# Design review: an antibody Fv against a Zavarzinia Tat pathway signal sequence domain protein

The target is a Tat pathway signal sequence domain protein from Zavarzinia, possibly a single domain of it: MNKLEPQAGACRVYLVIANPGGPDIADLKLDFILFNQDQVIEKRVAASLAPVAAGKTTVKLFDIDGQDCARIGSVLINDVMSCGTAEGAIADCAKRITPSSRTAAKLFK

The starting Fv, with its heavy (HC) and light (LC) chains each numbered sequentially: VH: EVKLVESGGGLVAPGGSLKLSCAASGFDFSDYLMSWVRQTPEKRLEWVAYIVSPRDLKYYPDTVKGRFTISRDNAKNTLYLQMSSLKSEDTAIYYCIRLKSSHDYWGQGTTLTVSS VL: DVLMTQTPLSLPVSLGDQASISCRSSQTYSGSNVSDFLEWYLQKPGQSPKLLIYRASERYSGVPDRFSGSGSGTDFTLKISRVEAEDLGVYYCFQWVTPELTFGGGTKLEIK

Backbone model:
């Protein structure tokens, strides 16, 4: 998780996604649970993060409406809702994700 | 095959205590959020607790906070609900639930009756 | 606190009829799309609730295509194109977008 940027009435999340080993990822949807600094759940958010080409690092962003960026203490990748190539699903996609964060808010799975 | 089997229900006097268990099999138990949901005699479904792995963070509605404690033993693949200071409005079927997007699953339920 | 309001509470039908059940959330979900986490359950007599629809419109494995879900924002609908005897029971909508797991009050689908 590269950056949290305040917007009017929202928090913009910037993710940098590296896919060094491939294959091309045509479908990727993650289920995120947001915790505040007191470890209380604030929100649950789904985000679509495809496409991510083989061997490429891609920047993806999404807005969390009604969320104050400063209140986010940590983010859990709760589930991989979908993950696949143009030909079909990727098995064990969750095991291929290594989360990290440049922000004060931790990203974990 | 996923299985969730609740046990420990019964008849309890008001102010009493009871511990429910849920035996889980057929999936990687420690990977899932687990919950207890109850169904009242009026057929309403009410959330009573959930527990977030791996840090075992526990969440309750105000109606049971301070009276109920959810816990899990990942080595035994078992979810627990410790209930105390029971009231007649706690009378319900209690379901153990595995929560993960399209893989939500409900057990068969165990019945608690709180009566004089 | 989020309220999920189901209508109707009771829906008498003849076999072969189309049925429609509404679910409304008391809140629009800033930062979250409720349709990503909205589910429909059927509880047949003597059984626990079983998942029918997830993500507002996706049928669970083994659910017949006569069941369809739709909706966005705060308003969601479950439709059954032709009701069969096995479809009778109580239908619940469910959401988990906020810390509270919230269920609709239920809709009993029954024979006229």
């Amino acid at each position: 998780m590269n950056k949290l940027e305040p917007q009017a009435g929202a928090c913009r999340v910037y993710l940098v996604i590296a896919n060094p080993g491939g294959p091309d990822i045509a479908d990727l949807k993650l289920d995120f649970i947001l915790f505040n600094q007191d470890q209380v759940i604030e929100k649950r958010v789904a985000a679509s993060l495809a496409p991510v080409a083989a061997g490429k690092t891609t920047v993806k962003l999404f807005d969390i409406d009604g969320q104050d960026c400063a209140r986010i203490g940590s983010v859990l990748i709760n589930d991989v809702m979908s993950c696949g190539t143009a030909e079909g699903a990727i098995a064990d996609c969750a095991k291929r994700i290594t989360p990290s964060s440049r922000t004060a808010a931790k990203l974990f799975k | 095959e996923v299985k969730l089997v609740e046990s420990g229900g019964g008849l309890v006097a008001p102010g009493g205590s009871l511990k429910l268990s849920c035996a889980a099999s057929g999936f990687d138990f420690s990977d899932y959020l687990m919950s207890w949901v109850r169904q009242t005699p009026e057929k309403r479904l009410e959330w009573v607790a959930y527990i977030v792995s791996p840090r075992d963070l526990k969440y309750y509605p105000d109606t049971v906070k301070g009276r109920f404690t959810i816990s899990r033993d990942n080595a035994k693949n078992t979810l627990y609900l410790q209930m105390s200071s029971l009231k007649s409005e706690d009378t319900a079927i209690y379901y153990c639930i595995r929560l993960k997007s399209s893989h939500d699953y409900w057990g068969q339920g165990t019945t608690l009756t709180v009566s004089s | 606190d989020v309220l999920m309001t189901q209508t109707p509470l009771s829906l008498p039908v003849s076999l072969g009829d189309q049925a429609s059940i509404s679910c409304r959330s008391s809140q629009t979900y800033s930062g979250s799309n409720v349709s990503d986490f909205l589910e429909w359950y059927l509880q047949k007599p003597g059984q626990s609730p079983k998942l029918l629809i997830y993500r507002a419109s996706e049928r669970y494995s083994g659910v017949p295509d006569r069941f369809s879900g739709s909706g966005s924002g705060t308003d969601f609908t479950l439709k059954i194109s032709r009701v069969e005897a096995e479809d009778l029971g109580v239908y619940y909508c469910f959401q988990w977008v906020t810390p509270e797991l919230t269920f609709g009050g239920g809709t009993k689908l029954e024979i006229k």

All structures, and all judgments of whether a change helps, harms or maintains binding, are computed rather than measured.

## 1. HC L57→R and LC N33→Q

The mutant with HC L57→R and LC N33→Q, assessed against the target, shows no predicted shift in affinity. In CDR-H2, arginine keeps leucine's packing against target F35 and Q39 and adds a hydrogen bond to Q39, while nearby HC R55 loses touch with target F108. LC position 33, in CDR-L1, has no stable contact before or after. The starting Fv remains the working design.

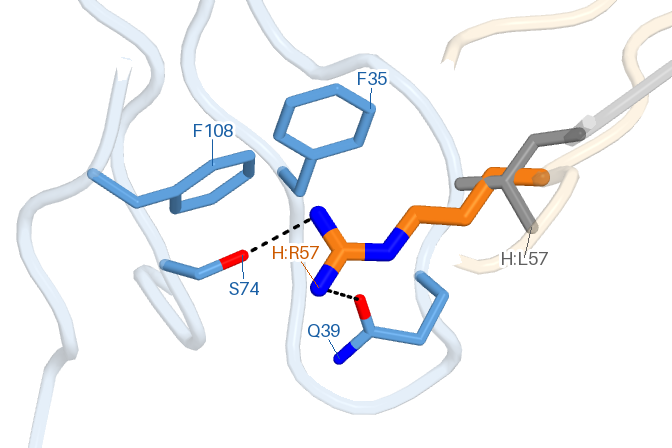
HC L57→R near target F35, Q39 and F108, with the old side chain gray, the new one orange and target residues blue. Only one of the repeated predictions is pictured each time, with dashes for its possible hydrogen bonds; some don't hold up in repeat predictions, and the text doesn't count them.

## 2. LC F37→D

The predicted effect of LC F37→D on binding, judged against the working design, is a reduction. This CDR-L1 phenylalanine lies against target D31, R44, V45, A46 and M81, and the mutant cannot be placed reliably. Aspartate probably gives up nonpolar packing while bringing a negative charge near target D31. Phenylalanine stays.

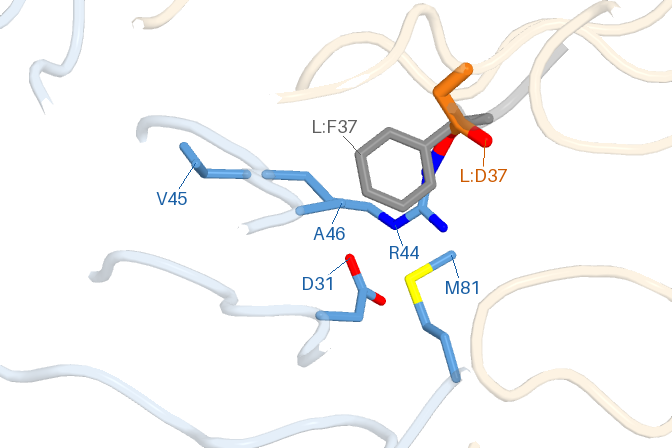
LC F37→D with target D31, R44, V45, A46 and M81.

## 3. HC R55→E

In the modelling, HC R55→E appears neutral for binding. The CDR-H2 arginine rests against target F108, whereas glutamate finds no lasting partner. Since the charge can be reversed and the contact lost at no evident cost, arginine probably contributes little here. The change is not kept.

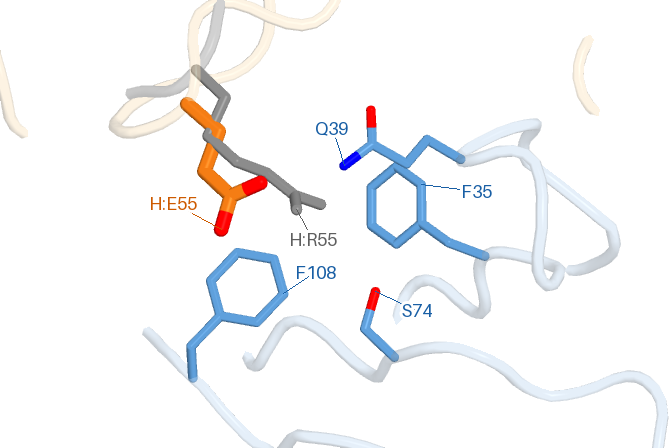
HC R55→E with target F35, Q39 and F108.

## 4. HC S101→L and LC V97→S

Together, HC S101→L and LC V97→S are predicted to disfavor complex formation. In the working design, HC S101 in CDR-H3 touches and hydrogen-bonds to target D79, and LC V97 in CDR-L3 pairs its backbone with that of target R44. The mutant yields no trustworthy structure. Leucine may crowd a polar site, or serine may loosen CDR-L3, but the effects cannot be separated. Both changes are dropped.

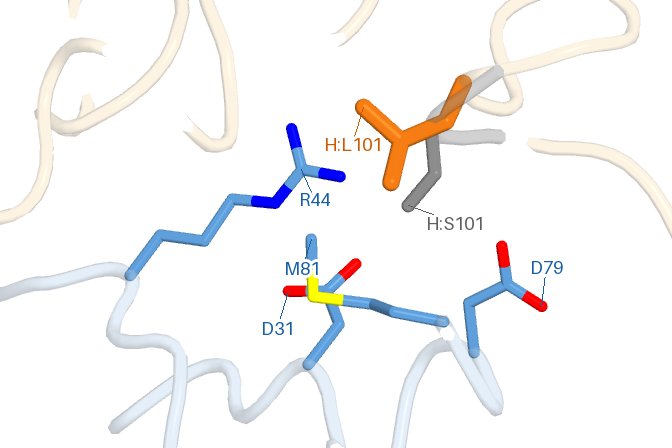
HC S101→L with target D31, R44, D79 and M81.

## 5. HC R55→G and LC W96→Q

The mutant carrying HC R55→G and LC W96→Q shows a computed loss in affinity. Beforehand, HC R55 touches target F108, while LC W96 in CDR-L3 packs against target I33 and R44 and bonds to R44 through its backbone. The mutant's binding geometry is uncertain. Losing the broad indole ring is a plausible cause, although glycine could also make CDR-H2 too flexible. Neither change is kept.

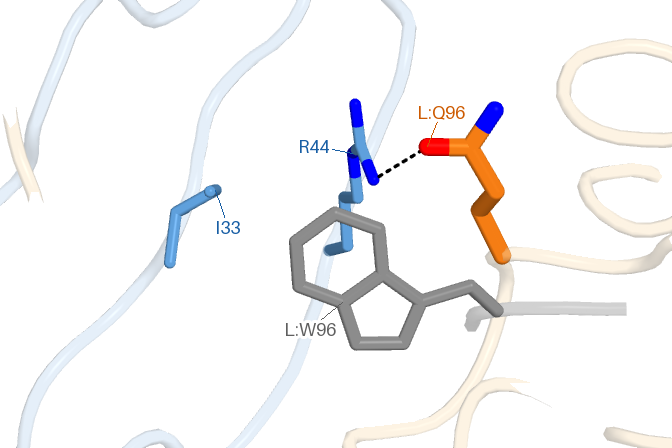
LC W96→Q with target I33 and R44.

## 6. HC L57→I

Relative to the working design, the modelled effect of HC L57→I on binding is neutral. Isoleucine holds on to target F35 but no longer reaches Q39, and the hydrogen bond from HC Y59 moves from the backbone of target Q39 to that of I41. This patch seems to absorb different branching with a small adjustment. Leucine stays.

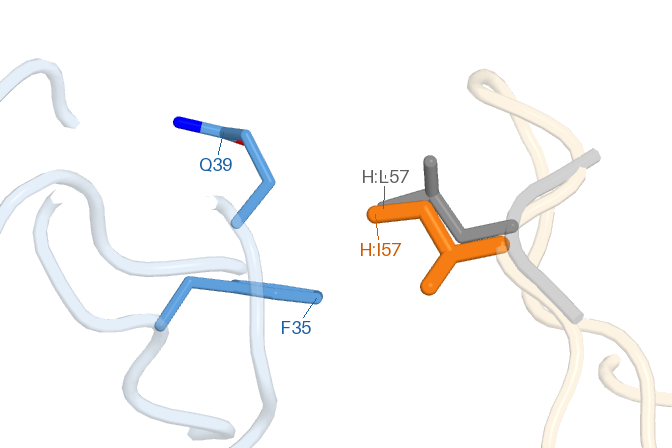
HC L57→I with target F35 and Q39.

## 7. HC S53→G and HC L57→F

By prediction, HC S53→G with HC L57→F appears to leave binding as it is. The CDR-H2 serine only grazes target L76, and glycine has no stable contact. Phenylalanine covers target F35 and Q39 as leucine does, while HC R55 loses target F108. The larger ring finds no new partner, which may explain the lack of benefit. The working design is unchanged.

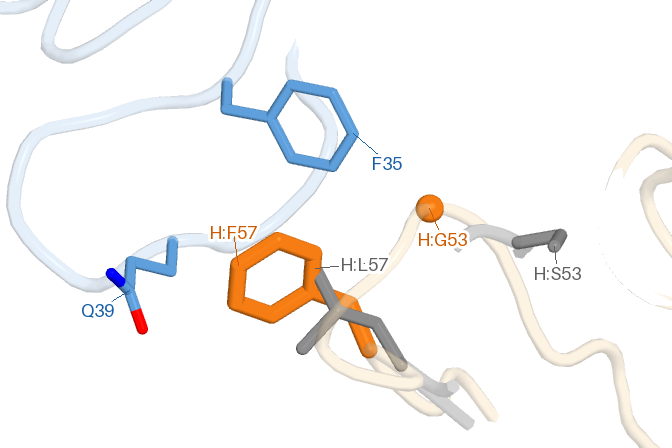
HC L57→F and HC S53→G with target F35 and Q39.

## 8. HC S101→G

HC S101→G is expected to leave complex formation unaffected. Glycine gives up the hydrogen bond to target D79 and only brushes target R44 and D79. The serine hydroxyl therefore seems dispensable, so its removal alone is unlikely to explain mutant 4. The change is not adopted.

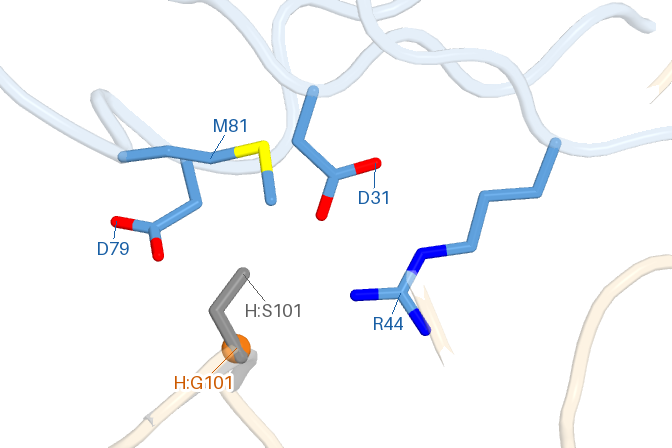
HC S101→G with target D31, R44, D79 and M81.

## 9. LC F37→Y

Mutant LC F37→Y, modelled with the target, shows essentially unchanged affinity. Tyrosine preserves the ring's packing and adds hydrogen bonds to target D31 and the backbone of V45 and A46. The HC K100 backbone also gains a bond to target N78. The new bonds may only repay the cost of stripping water from polar groups. Tyrosine is not carried forward.

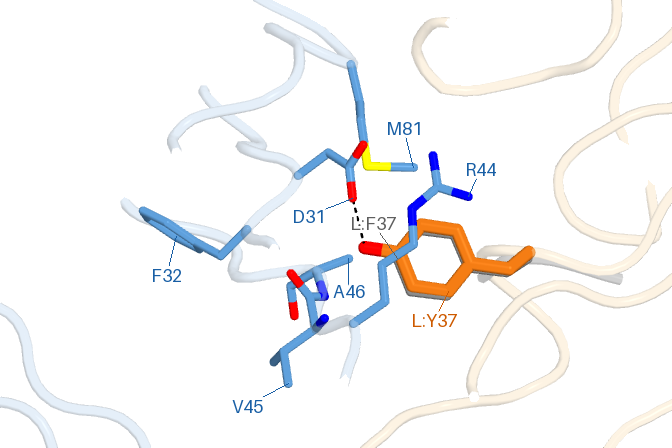
LC F37→Y with target D31, R44, V45, A46 and M81.

## 10. LC R55→K

Judged against the working design, LC R55→K has a neutral effect on predicted binding. This CDR-L2 arginine lies against target M81 and hydrogen-bonds to its backbone. Lysine retains only the packing, and LC P99 loses its contact with target I41. Neither lost interaction seems essential in this setting. Arginine stays.

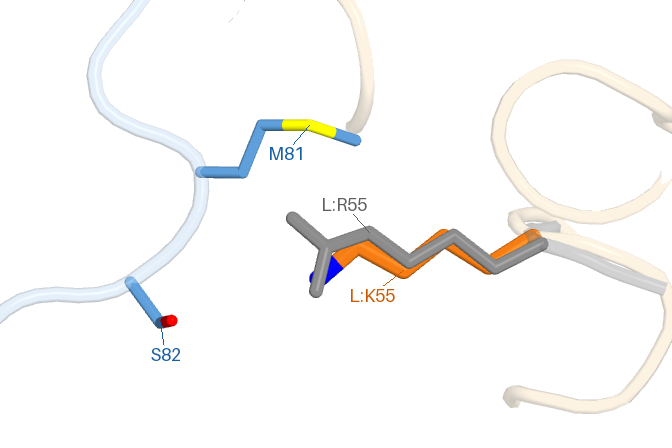
LC R55→K with target M81 and S82.

## 11. LC S32→K

In the calculations, LC S32→K appears neutral for binding. The CDR-L1 serine hydrogen-bonds to the backbone of target R44, whereas lysine makes no persistent contact. The long side chain may simply face solvent, and the lost bond seems to matter little. The change is set aside.

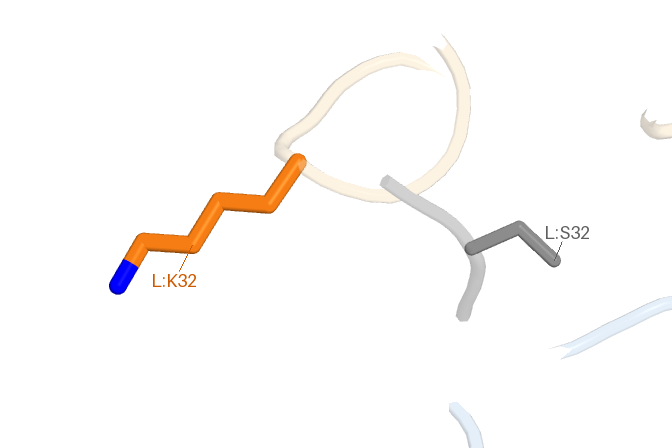
LC S32→K, with the old binder laid onto the new pose and no target residue close enough to draw.

## 12. HC R55→L and LC P99→V

HC R55→L with LC P99→V is predicted to favor complex formation strongly. Leucine sits against target F108 as arginine does, while the CDR-L3 valine only skims target I41, where proline packs. These contacts do not explain so large a gain.

Leucine may suit the aromatic surface better than either charged residue tried, and replacing proline may let CDR-L3 settle differently. Neither change is tested alone, so the credit belongs to the pair. Both enter the working design.

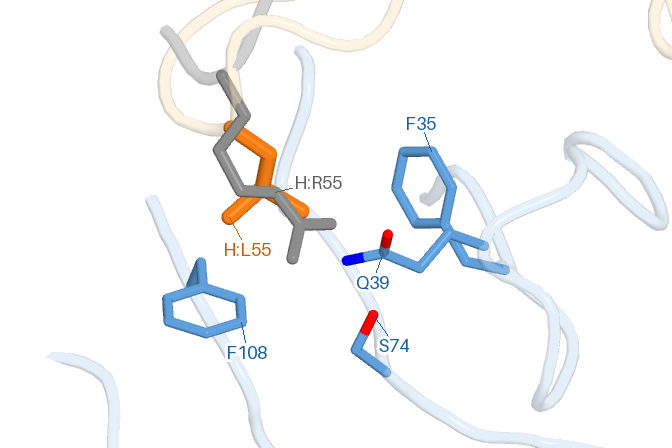
HC R55→L with target F35, Q39 and F108.

## 13. LC F37→L

Mutant LC F37→L shows a predicted gain in affinity over the new working design. In that design, phenylalanine contacts target R44, V45 and A46. Leucine keeps R44 and A46, and LC V34 takes over the packing against target V45.

Other CDR-L1 contacts shift too. LC N33 gains hydrogen bonds to the target backbone at S48 and L61, while LC S30, G31 and S32 lose theirs to target K43, D65 and R44, respectively. A smaller side chain that is still nonpolar may let the loop fit the target's strands better. Leucine joins the working design.

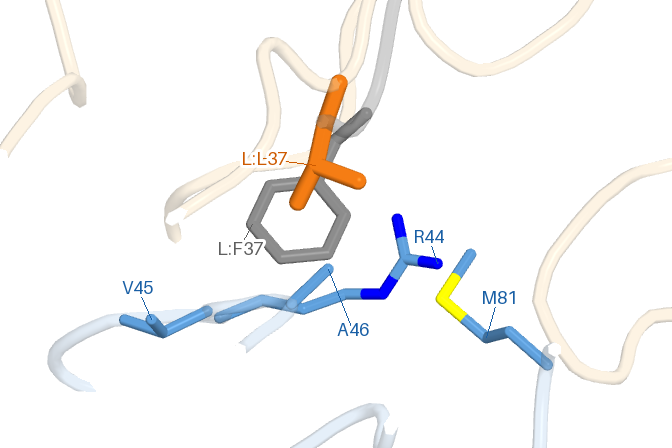
LC F37→L with target R44, V45, A46 and M81, the old binder laid onto the new pose.

## 14. LC R55→I

The computed effect of LC R55→I on binding, compared with the working design, is a reduction. Arginine now packs against target M81 with its charge close to the similarly charged target K29. Isoleucine removes that apparent repulsion and touches both residues.

Elsewhere, HC S101 loses its bond to target D79 and exchanges a backbone bond to target R44 for a side-chain one. HC K100 loses its backbone bond to target N78, while LC S30 and S32 gain backbone pairing with target D65 and D63. The CDR-H3 losses may outweigh the gains, though the contacts do not settle this. Arginine is retained.

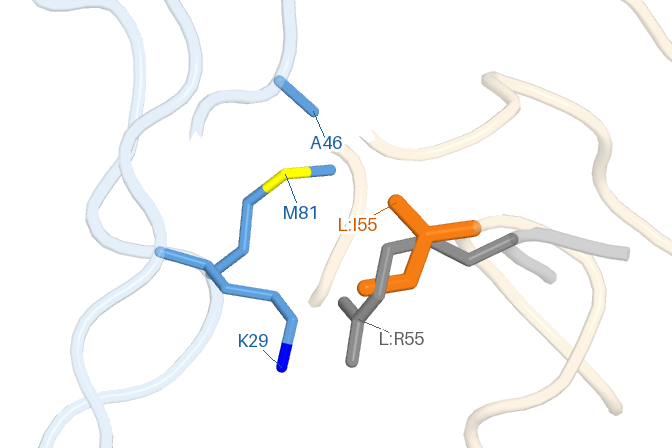
LC R55→I with target K29, A46 and M81.

## 15. LC R55→K

As modelled, LC R55→K appears to compromise binding in the current working design. Lysine, like arginine, lies against target M81 and near K29, so the contacts offer no explanation. The same change is neutral in mutant 10, suggesting that tolerance here depends on the rest of the interface. Arginine stays.

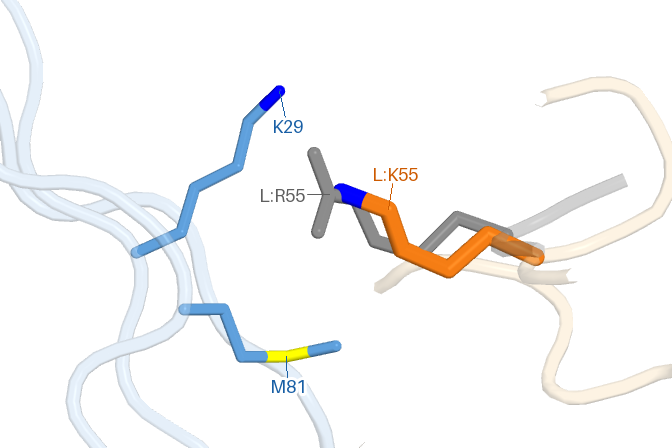
LC R55→K with target K29 and M81.

## The resulting design

The best design overall is mutant 13, which carries HC R55→L, LC F37→L and LC P99→V. It is predicted to bind far better than the starting Fv, with moderate confidence in the modelled interface.

Its sequence: VH: EVKLVESGGGLVAPGGSLKLSCAASGFDFSDYLMSWVRQTPEKRLEWVAYIVSPLDLKYYPDTVKGRFTISRDNAKNTLYLQMSSLKSEDTAIYYCIRLKSSHDYWGQGTTLTVSS VL: DVLMTQTPLSLPVSLGDQASISCRSSQTYSGSNVSDLLEWYLQKPGQSPKLLIYRASERYSGVPDRFSGSGSGTDFTLKISRVEAEDLGVYYCFQWVTVELTFGGGTKLEIK

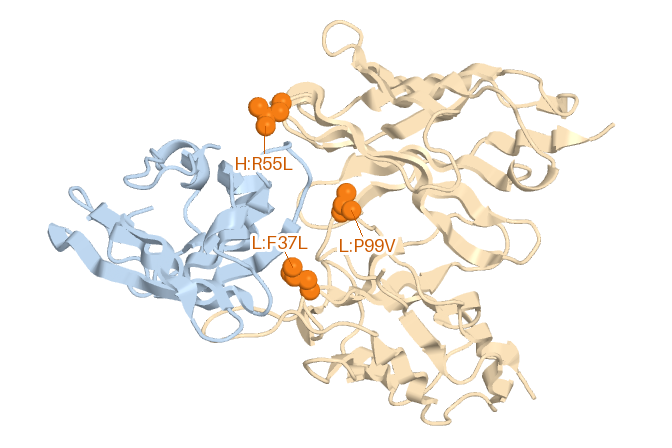
The whole final complex, with the target pale blue, the binder pale orange and the side chains that differ from the start as orange spheres.

## What this target wants from a binder

The predictions favor nonpolar packing and backbone hydrogen bonds along the target strand running through R44, A46 and S48. LC V97, S35 and N33 pair with those backbones, respectively, while LC W96 covers target I33 and R44 and LC V34 covers target V45 and F62. At LC 37, leucine is preferred to phenylalanine, and tyrosine's extra bonds bring no advantage. LC W96 is worth preserving, although its replacement is tested only alongside another change.

A second, largely hydrophobic patch places HC L55 on target F108, HC L57 on target F35 and Q39, and HC Y50, HC Y59 and LC V99 around target I41. The predictions favor HC L55 and LC V99 as a pair. HC 57 is permissive, accepting isoleucine and, in double mutants, arginine or phenylalanine. CDR-H3 meets target N78 and D79, where a small residue at HC 101, serine or glycine, suffices in the starting Fv. Beside target M81, the improved design prefers arginine at LC 55.

The predictions argue against aspartate at LC 37, isoleucine or lysine at LC 55 in the improved design, and the pairs HC S101→L with LC V97→S and HC R55→G with LC W96→Q. An added hydrogen bond or a relieved charge repulsion does not by itself ensure better predicted binding, and a neutral change needs checking again once the surrounding interface shifts.